The target is an adhesin from Neisseria: MIAACATHIPASGFYADESYAKRSEGYDWVGIDIAQIDREHYRVTVNSRSDTNRPTCSGNFTARVVGRDTLQVDSEQGPFQLVFGKDSLTIDSEEDDRILYYFCRGGASLIGEYHKFR

The starting design is a 74-residue minibinder: GLSLKEEFEKLGDKFNKLVFKVKDDEIYNPLKKLREFFKKFSKKKFFEKNPEKVKKEIEKSEKILDEFLKKLKQ

Co-folded model of the target and the binder:
């Protein structure tokens, strides 16, 4: 039986941590934009707000599809993964989660769950 | 003077700069506690709820980080 699979990585989207809903109250937040480049690659952009010139986290990556629900970024600091659920994604690194602090400041990291807002 | 949030952020900046330099878990164990502290509080406004407790934790954590900075220079 061969059927079209509805479970896959969306062609585009914006996912953010739990603080995003309270951004107007001054909470710091981190957001992840994804946009498909081609069949096997995605642009992954990290956005955040802490002030106009000192973002909590930042990054712009090309990720590759490594599974039905998984993107991998092979950063200069080491590999990390974005794993997609229905309305979320989770960032972690199977190899070394310490690298996920490199892209952030103030004790923050990219590690964790992000919920879809678009 | 710096606000408590700014003190927290400066402490966190020290932590982020050090995290890549420590691969040994026994050396990393004191820093592991700080990872959990930063993970728990980095995205919340908890500073205004219990400022004296947070200030004590910042001061203790800063001593730990400063000790690691000295060890890494050697």
């Amino acid at each position: 039986m061969i059927a079209a699979c509805a479970t896959h990585i969306p062609a585009s989207g914006f996912y953010a941590d739990e603080s995003y809903a309270k951004r107007s109250e001054g909470y710091d937040w981190v957001g992840i934009d994804i946009a498909q480049i081609d069949r096997e690659h995605y642009r992954v952009t990290v956005n955040s707000r802490s002030d106009t010139n000192r973002p909590t986290c930042s990054g712009n990556f090309t990720a590759r599809v490594v599974g039905r629900d998984t993107l991998q970024v092979d950063s200069e600091q080491g590999p990390f993964q974005l794993v997609f659920g229905k309305d979320s994604l989770t960032i972690d690194s199977e190899e070394d989660d310490r690298i996920l602090y490199y892209f952030c400041r103030g004790g923050a990291s990219l590690i964790g769950e992000y919920h879809k807002f678009r | 003077g710096l606000s408590l949030k700014e003190e927290f952020e400066k402490l966190g900046d020290k932590f982020n700069k050090l995290v890549f330099k420590v691969k040994d878990d026994e050396i990393y164990n004191p820093l592991k506690k700080l990872r959990e502290f930063f993970k728990k509080f980095s995205k919340k406004k908890f500073f205004e709820k219990n400022p004296e407790k947070v200030k004590k934790e910042i001061e203790k954590s800063e001593k730990i980080l400063d000790e690691f900075l000295k060890k890494l220079k050697q």

The site centres on a target helix carrying Asp97, Arg98, Tyr101 and Tyr102, followed by a loop from Cys104 to Ala108. The target's Glu18, Glu25, Asp28 and Arg54 add further charges. The binder meets this surface mainly with the first two of its three helices.

Structures and effects on binding here all come from computation, not experiment. Each round mutates the best binder so far, called the parent.

## Round 1: Asn16 and Arg35

Problem: What do Asn16Met and Arg35Phe do?

Solution: They are predicted to impair binding, so the parent stays. Asn16, in binder helix 1, hydrogen-bonds to the target backbone at Tyr101, Cys104, Gly107 and Ala108, while Arg35, in helix 2, pairs with target Asp97. Neither hydrophobic replacement offers that chemistry, but the mutant cannot be placed reliably, leaving its contacts unknown.

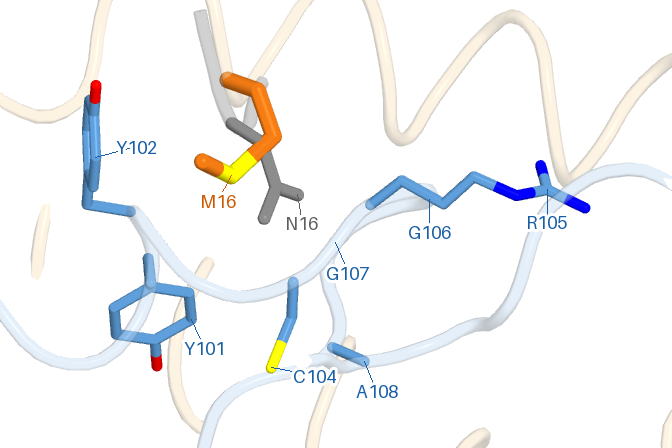
Asn16Met (old side chain gray, new orange) is shown with target Tyr101, Tyr102 and Cys104 to Ala108 (blue). Dashes in these pictures mark polar contacts in a single prediction; the discussion ignores those that don't recur across predictions.

## Round 2: Asn16 and Tyr28

Problem: How do Asn16Phe and Tyr28Glu fare?

Solution: They come out far behind in the prediction and are dropped. Phenylalanine lacks asparagine's hydrogen-bonding amide, and glutamate removes a helix 2 ring that rests against target Arg98. The modelled complex is uncertain, and either mutation could be responsible.

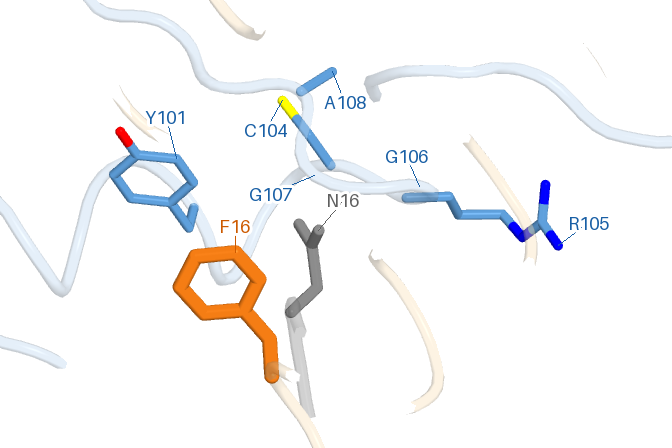
Asn16Phe is shown with target Tyr101 and Cys104 to Ala108.

## Round 3: Phe20 and Phe47

Problem: What follows from Phe20Leu and Phe47Glu?

Solution: The modelled interaction gets stronger, making this the parent. In helix 1, Phe20 touches target Ile99 and Tyr102, whereas leucine keeps only Tyr102. Binder loop position 47 has no lasting contact either way. Leucine may fit more comfortably, though its effect is not isolated.

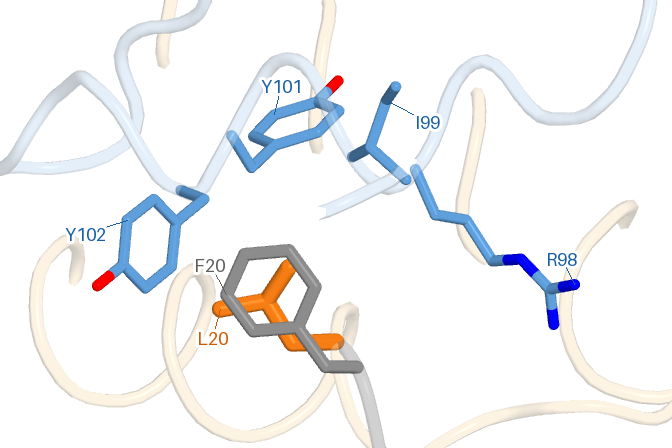
Phe20Leu appears with target Arg98, Ile99, Tyr101 and Tyr102.

## Round 4: Phe15 and Lys39

Problem: What happens with Phe15Gly and Lys39Met?

Solution: Predicted binding is greatly reduced, and the parent stays. Glycine removes the ring lying against target Tyr101 and may loosen helix 1. Methionine cannot reproduce lysine's hydrogen bond from helix 2 to the backbone of target Ile111. These explanations are tentative, since the mutant's placement is unreliable.

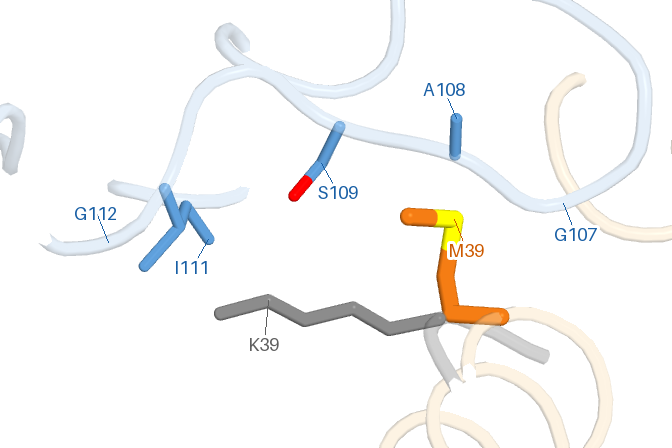
Lys39Met is shown with target Gly107 to Ser109, Ile111 and Gly112.

## Round 5: Leu20 and Lys45

Problem: How do Leu20Val and Lys45Leu compare with the parent?

Solution: Predicted binding is essentially unchanged, and neither is kept. Valine touches target Tyr101 as well as Tyr102. In the binder's loop, losing Lys45 removes a hydrogen bond to the backbone of target Glu25, but neighbouring Phe46 settles against target Gly26 and Tyr27, perhaps compensating.

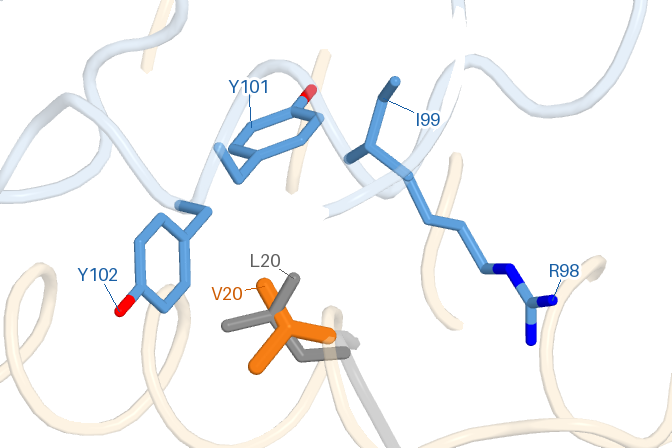
Leu20Val appears with target Arg98, Ile99, Tyr101 and Tyr102.

## Round 6: Phe46

Problem: What does Phe46Asp do alone?

Solution: It comes out about level in the prediction, so the parent stays. Neither side chain engages the target consistently from this loop. Binder Lys43 shifts from target Asp17 to Tyr27, with no evident net cost.

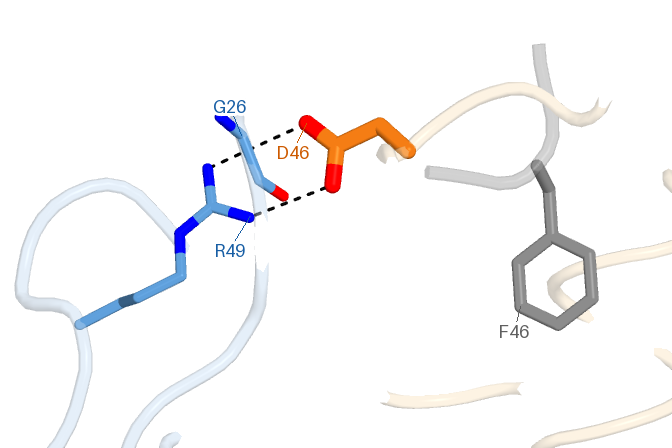
Phe46Asp is shown with target Gly26 and Arg49, the old binder overlaid on the new pose.

## Round 7: Ser42

Problem: What is the effect of Ser42Arg?

Solution: It is predicted to improve binding and is carried forward. Serine only grazes the target from helix 2. Arginine forms a salt bridge with target Asp28 and hydrogen-bonds to target Thr56 and the Gly106 backbone, so its reach and charge probably explain the gain. Meanwhile, binder Lys5 releases target Asp28, and binder Lys43 switches from target Asp17 to Glu18.

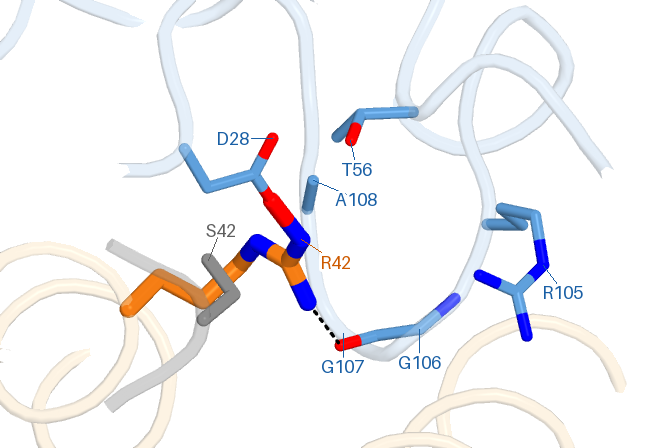
Ser42Arg appears with target Asp28, Thr56 and Arg105 to Ala108.

## Round 8: Phe41, Glu48 and Asn50

Problem: What comes of Phe41Thr, Glu48Gly and Asn50Asp?

Solution: The modelled interaction hardly changes, and the parent stays. These positions, in helix 2 and the following loop, hold no persistent target contact before or after.

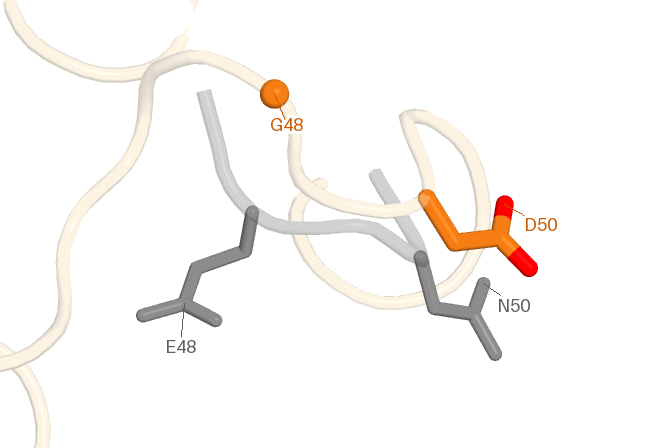
Glu48Gly and Asn50Asp are shown with the old binder overlaid on the new pose and no target residue nearby.

## Round 9: Phe37 and Leu69

Problem: How do Phe37Trp and Leu69Glu fare?

Solution: They come out ahead in the prediction, and both are kept. Neither position, in helices 2 and 3 respectively, engages the target steadily in either design, so the contacts do not explain the gain.

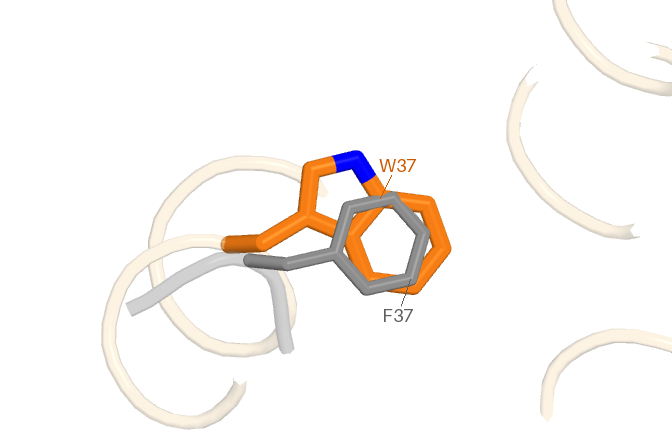
Phe37Trp is shown with no target residue close enough to draw.

## Round 10: Arg35, Ser61 and Ile64

Problem: What do Arg35Ser, Ser61Asn and Ile64Val do together?

Solution: Predicted binding is improved, giving a new parent. Binder position 35 trades its salt bridge with target Asp97 for a hydrogen bond to target Tyr101, while binder Arg42 loses its bond to target Thr56. A small hydroxyl group may suit the tyrosine, but the other mutations, in helix 3 and off the interface, could also contribute.

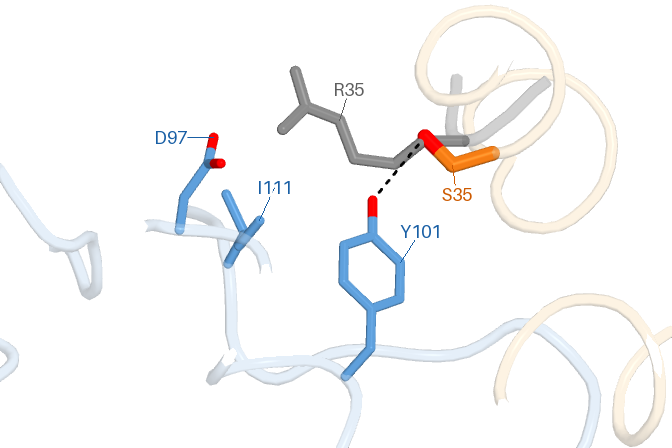
Arg35Ser appears with target Asp97, Tyr101 and Ile111.

## Round 11: Lys21, Lys40 and Phe46

Problem: What happens with Lys21Met, Lys40Glu and Phe46Asp?

Solution: Predicted binding stays about the same, and none is kept. All three lack stable target contacts. Elsewhere, binder Lys45 gains a salt bridge with target Glu25, possibly offset by binder Arg42 approaching the like charge of target Arg105.

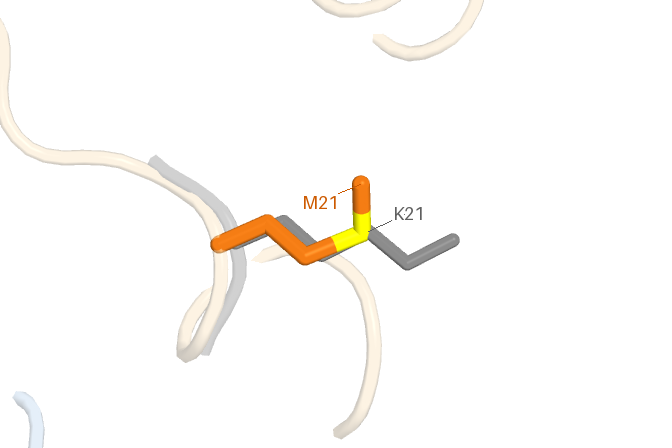
Lys21Met is shown with no target residue nearby.

## Round 12: Glu9, Leu20 and Arg42

Problem: How do Glu9Ile, Leu20Val and Arg42Pro affect the design?

Solution: The modelled interaction gets weaker, so the parent stays. Isoleucine, in helix 1, gives up a salt bridge with target Arg105. Proline loses arginine's bonds to target Asp28 and Gly106, touches target Gly26 and Tyr27 instead, and may distort helix 2. Since valine appears tolerated in round 5, these two are the likelier causes.

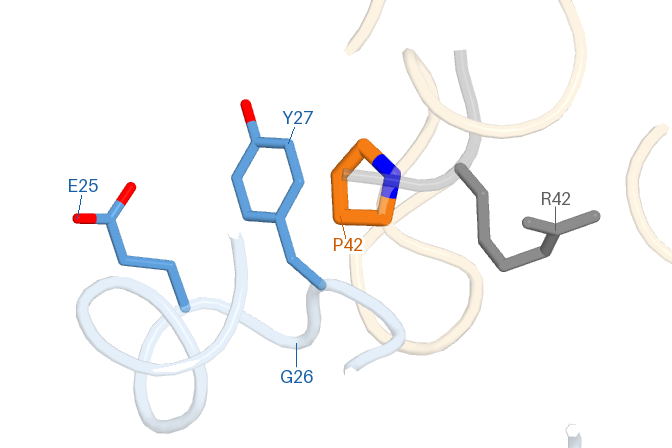
Arg42Pro is shown with target Glu25 to Tyr27, the old binder overlaid on the new pose.

## Round 13: Glu36 and Phe46

Problem: What follows from Glu36Ser and Phe46Asp?

Solution: The prediction is roughly a tie, and neither is retained. Binder position 36, in helix 2, and loop position 46 make no sustained target contact in either form.

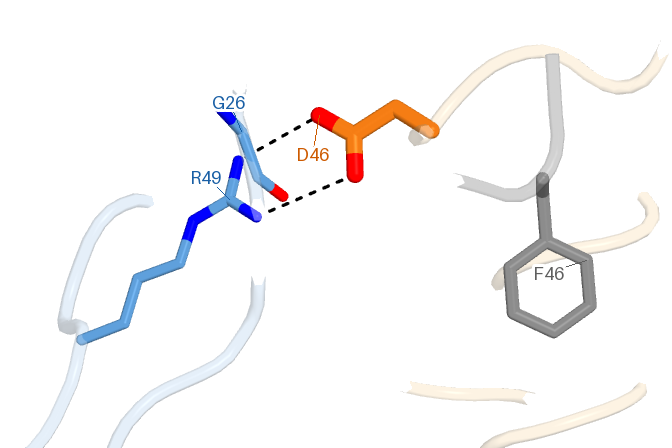
Phe46Asp appears with target Gly26 and Arg49.

## Round 14: Phe8, Asp13 and Asn16

Problem: What do Phe8Leu, Asp13Glu and Asn16His do in helix 1?

Solution: They come out behind in the prediction and are dropped. Leucine loses a faint contact with target Gly106. Glutamate keeps the salt bridge to target Arg105 but loses target Arg54 and the Gly106 backbone. Histidine preserves most of asparagine's hydrogen bonds, yet the backbone bond between binder Gly12 and target Gly107 disappears. The bulkier residues at 13 and 16 may disturb a close fit.

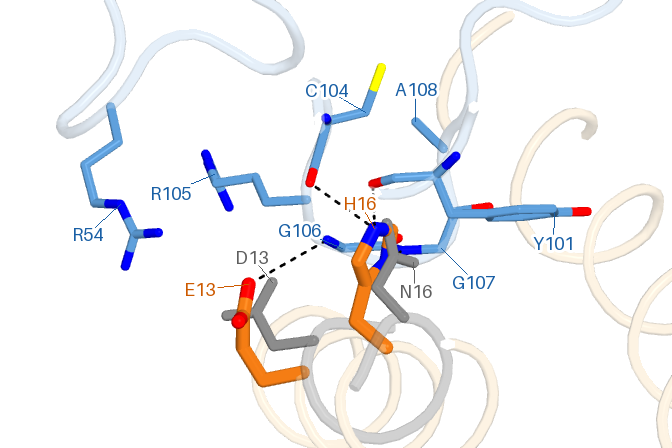
Asn16His and Asp13Glu are shown with target Arg54, Tyr101 and Cys104 to Ala108.

## Round 15: Asn16

Problem: What does Asn16Leu do alone?

Solution: It is predicted to impair binding severely, and the parent stays. Leucine, similar in size to asparagine, still touches target Tyr101, Arg105 and Gly107, but the hydrogen bonds to the target backbone vanish. Covering those polar groups without supplying partners is probably costly.

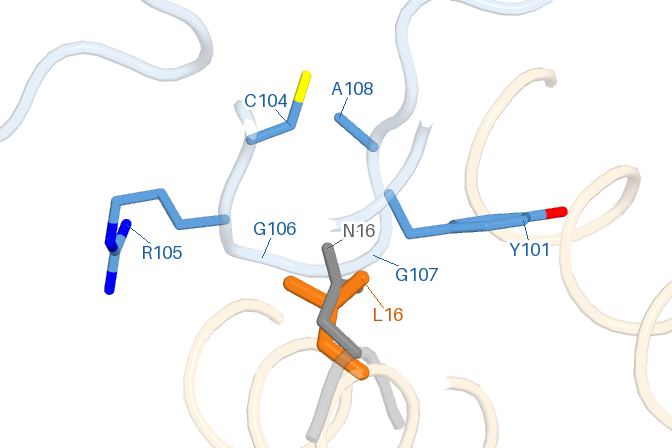
Asn16Leu appears with target Tyr101 and Cys104 to Ala108.

## Round 16: Glu62

Problem: What is the effect of Glu62Ser?

Solution: Predicted binding barely moves, so it is not kept. This helix 3 position remains outside the interface with either side chain.

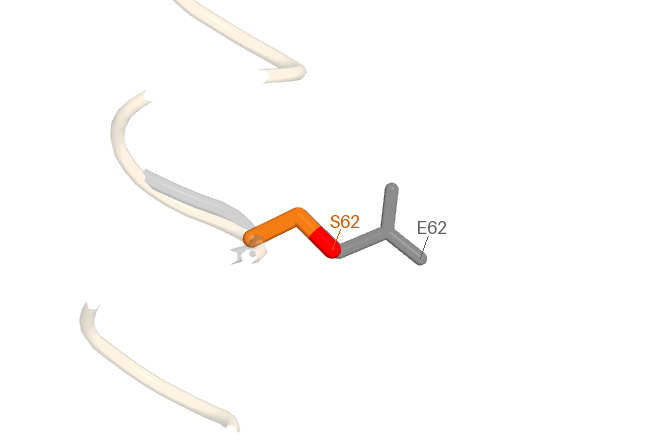
Glu62Ser is shown with no target residue within drawing range.

## Round 17: Asn16 and Val22

Problem: How do Asn16Lys and Val22Ala fare?

Solution: They finish about even in the prediction, and the parent stays. Lysine hydrogen-bonds to the backbone of target Tyr102 and Cys104, which may be why it is tolerated where leucine is not, although binder Asp13 loses its salt bridge with target Arg105. Binder loop position 22 bonds to target Arg98 through its own backbone, which alanine preserves.

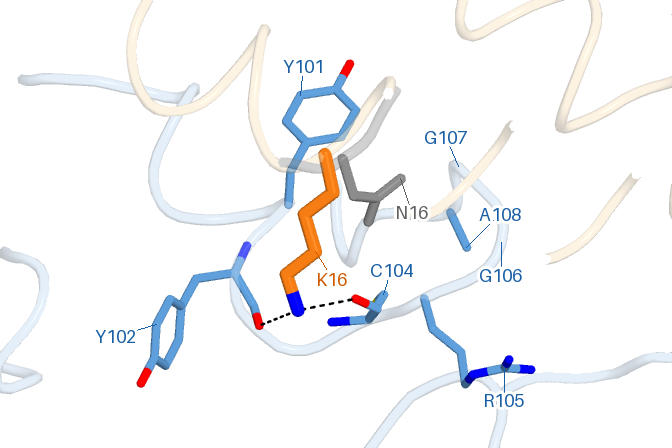
Asn16Lys appears with target Tyr101, Tyr102 and Cys104 to Ala108.

## Round 18: Lys10 and Lys45

Problem: What comes of Lys10Leu and Lys45Leu?

Solution: The modelled interaction is about as strong as before, and neither is kept. Position 10, in helix 1, has no regular target partner. Binder position 45 lets go of target Glu25 and Tyr27, while binder Phe46 again meets target Gly26, perhaps making up the difference.

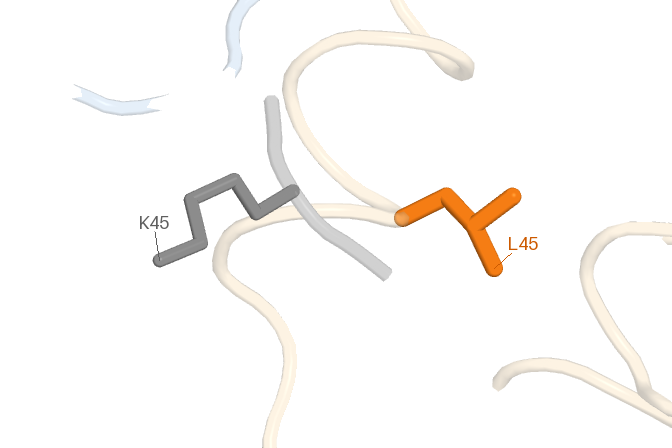
Lys45Leu is shown with the old binder overlaid on the new pose and no target residue nearby.

## What this target wants

The best design comes from round 10 and is far ahead of the start in the prediction, with a confidently modelled interface. It carries Phe20Leu, Arg35Ser, Phe37Trp, Ser42Arg, Phe47Glu, Ser61Asn, Ile64Val and Leu69Glu.

Its sequence is: GLSLKEEFEKLGDKFNKLVLKVKDDEIYNPLKKLSEWFKKFRKKKFEEKNPEKVKKEIEKNEKVLDEFEKKLKQ

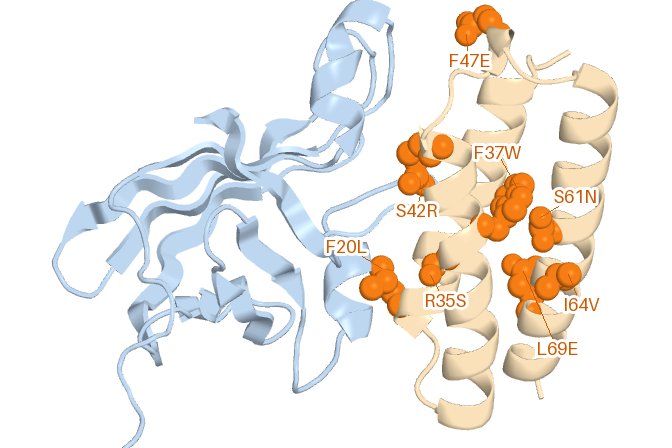
The final complex shows the target in pale blue and the binder in pale orange, with mutated side chains as orange spheres.

The predictions favor a close polar fit between binder helix 1 and the target's Cys104 to Ala108 loop. Binder Asn16 supplies hydrogen bonds to the target backbone, supported by tiny Gly12, while the binder's acidic Glu9 and Asp13 meet target arginines. Alongside them, the binder's hydrophobic Phe15, Val19 and Leu20 cover target Tyr101 and Tyr102.

On helix 2, the predictions favor a long, positive side chain at 42, where arginine reaches target Asp28. Serine at 35, like leucine at 20, belongs to a favorable combination without being tested alone. The binder's loop positions 45 and 46 appear more forgiving.

The clearest thing to avoid, by these predictions, is a hydrophobic residue at binder position 16. Glycine at 15, proline at 42 and enlarging 13 and 16 together also look risky, though that evidence comes only from combined mutations.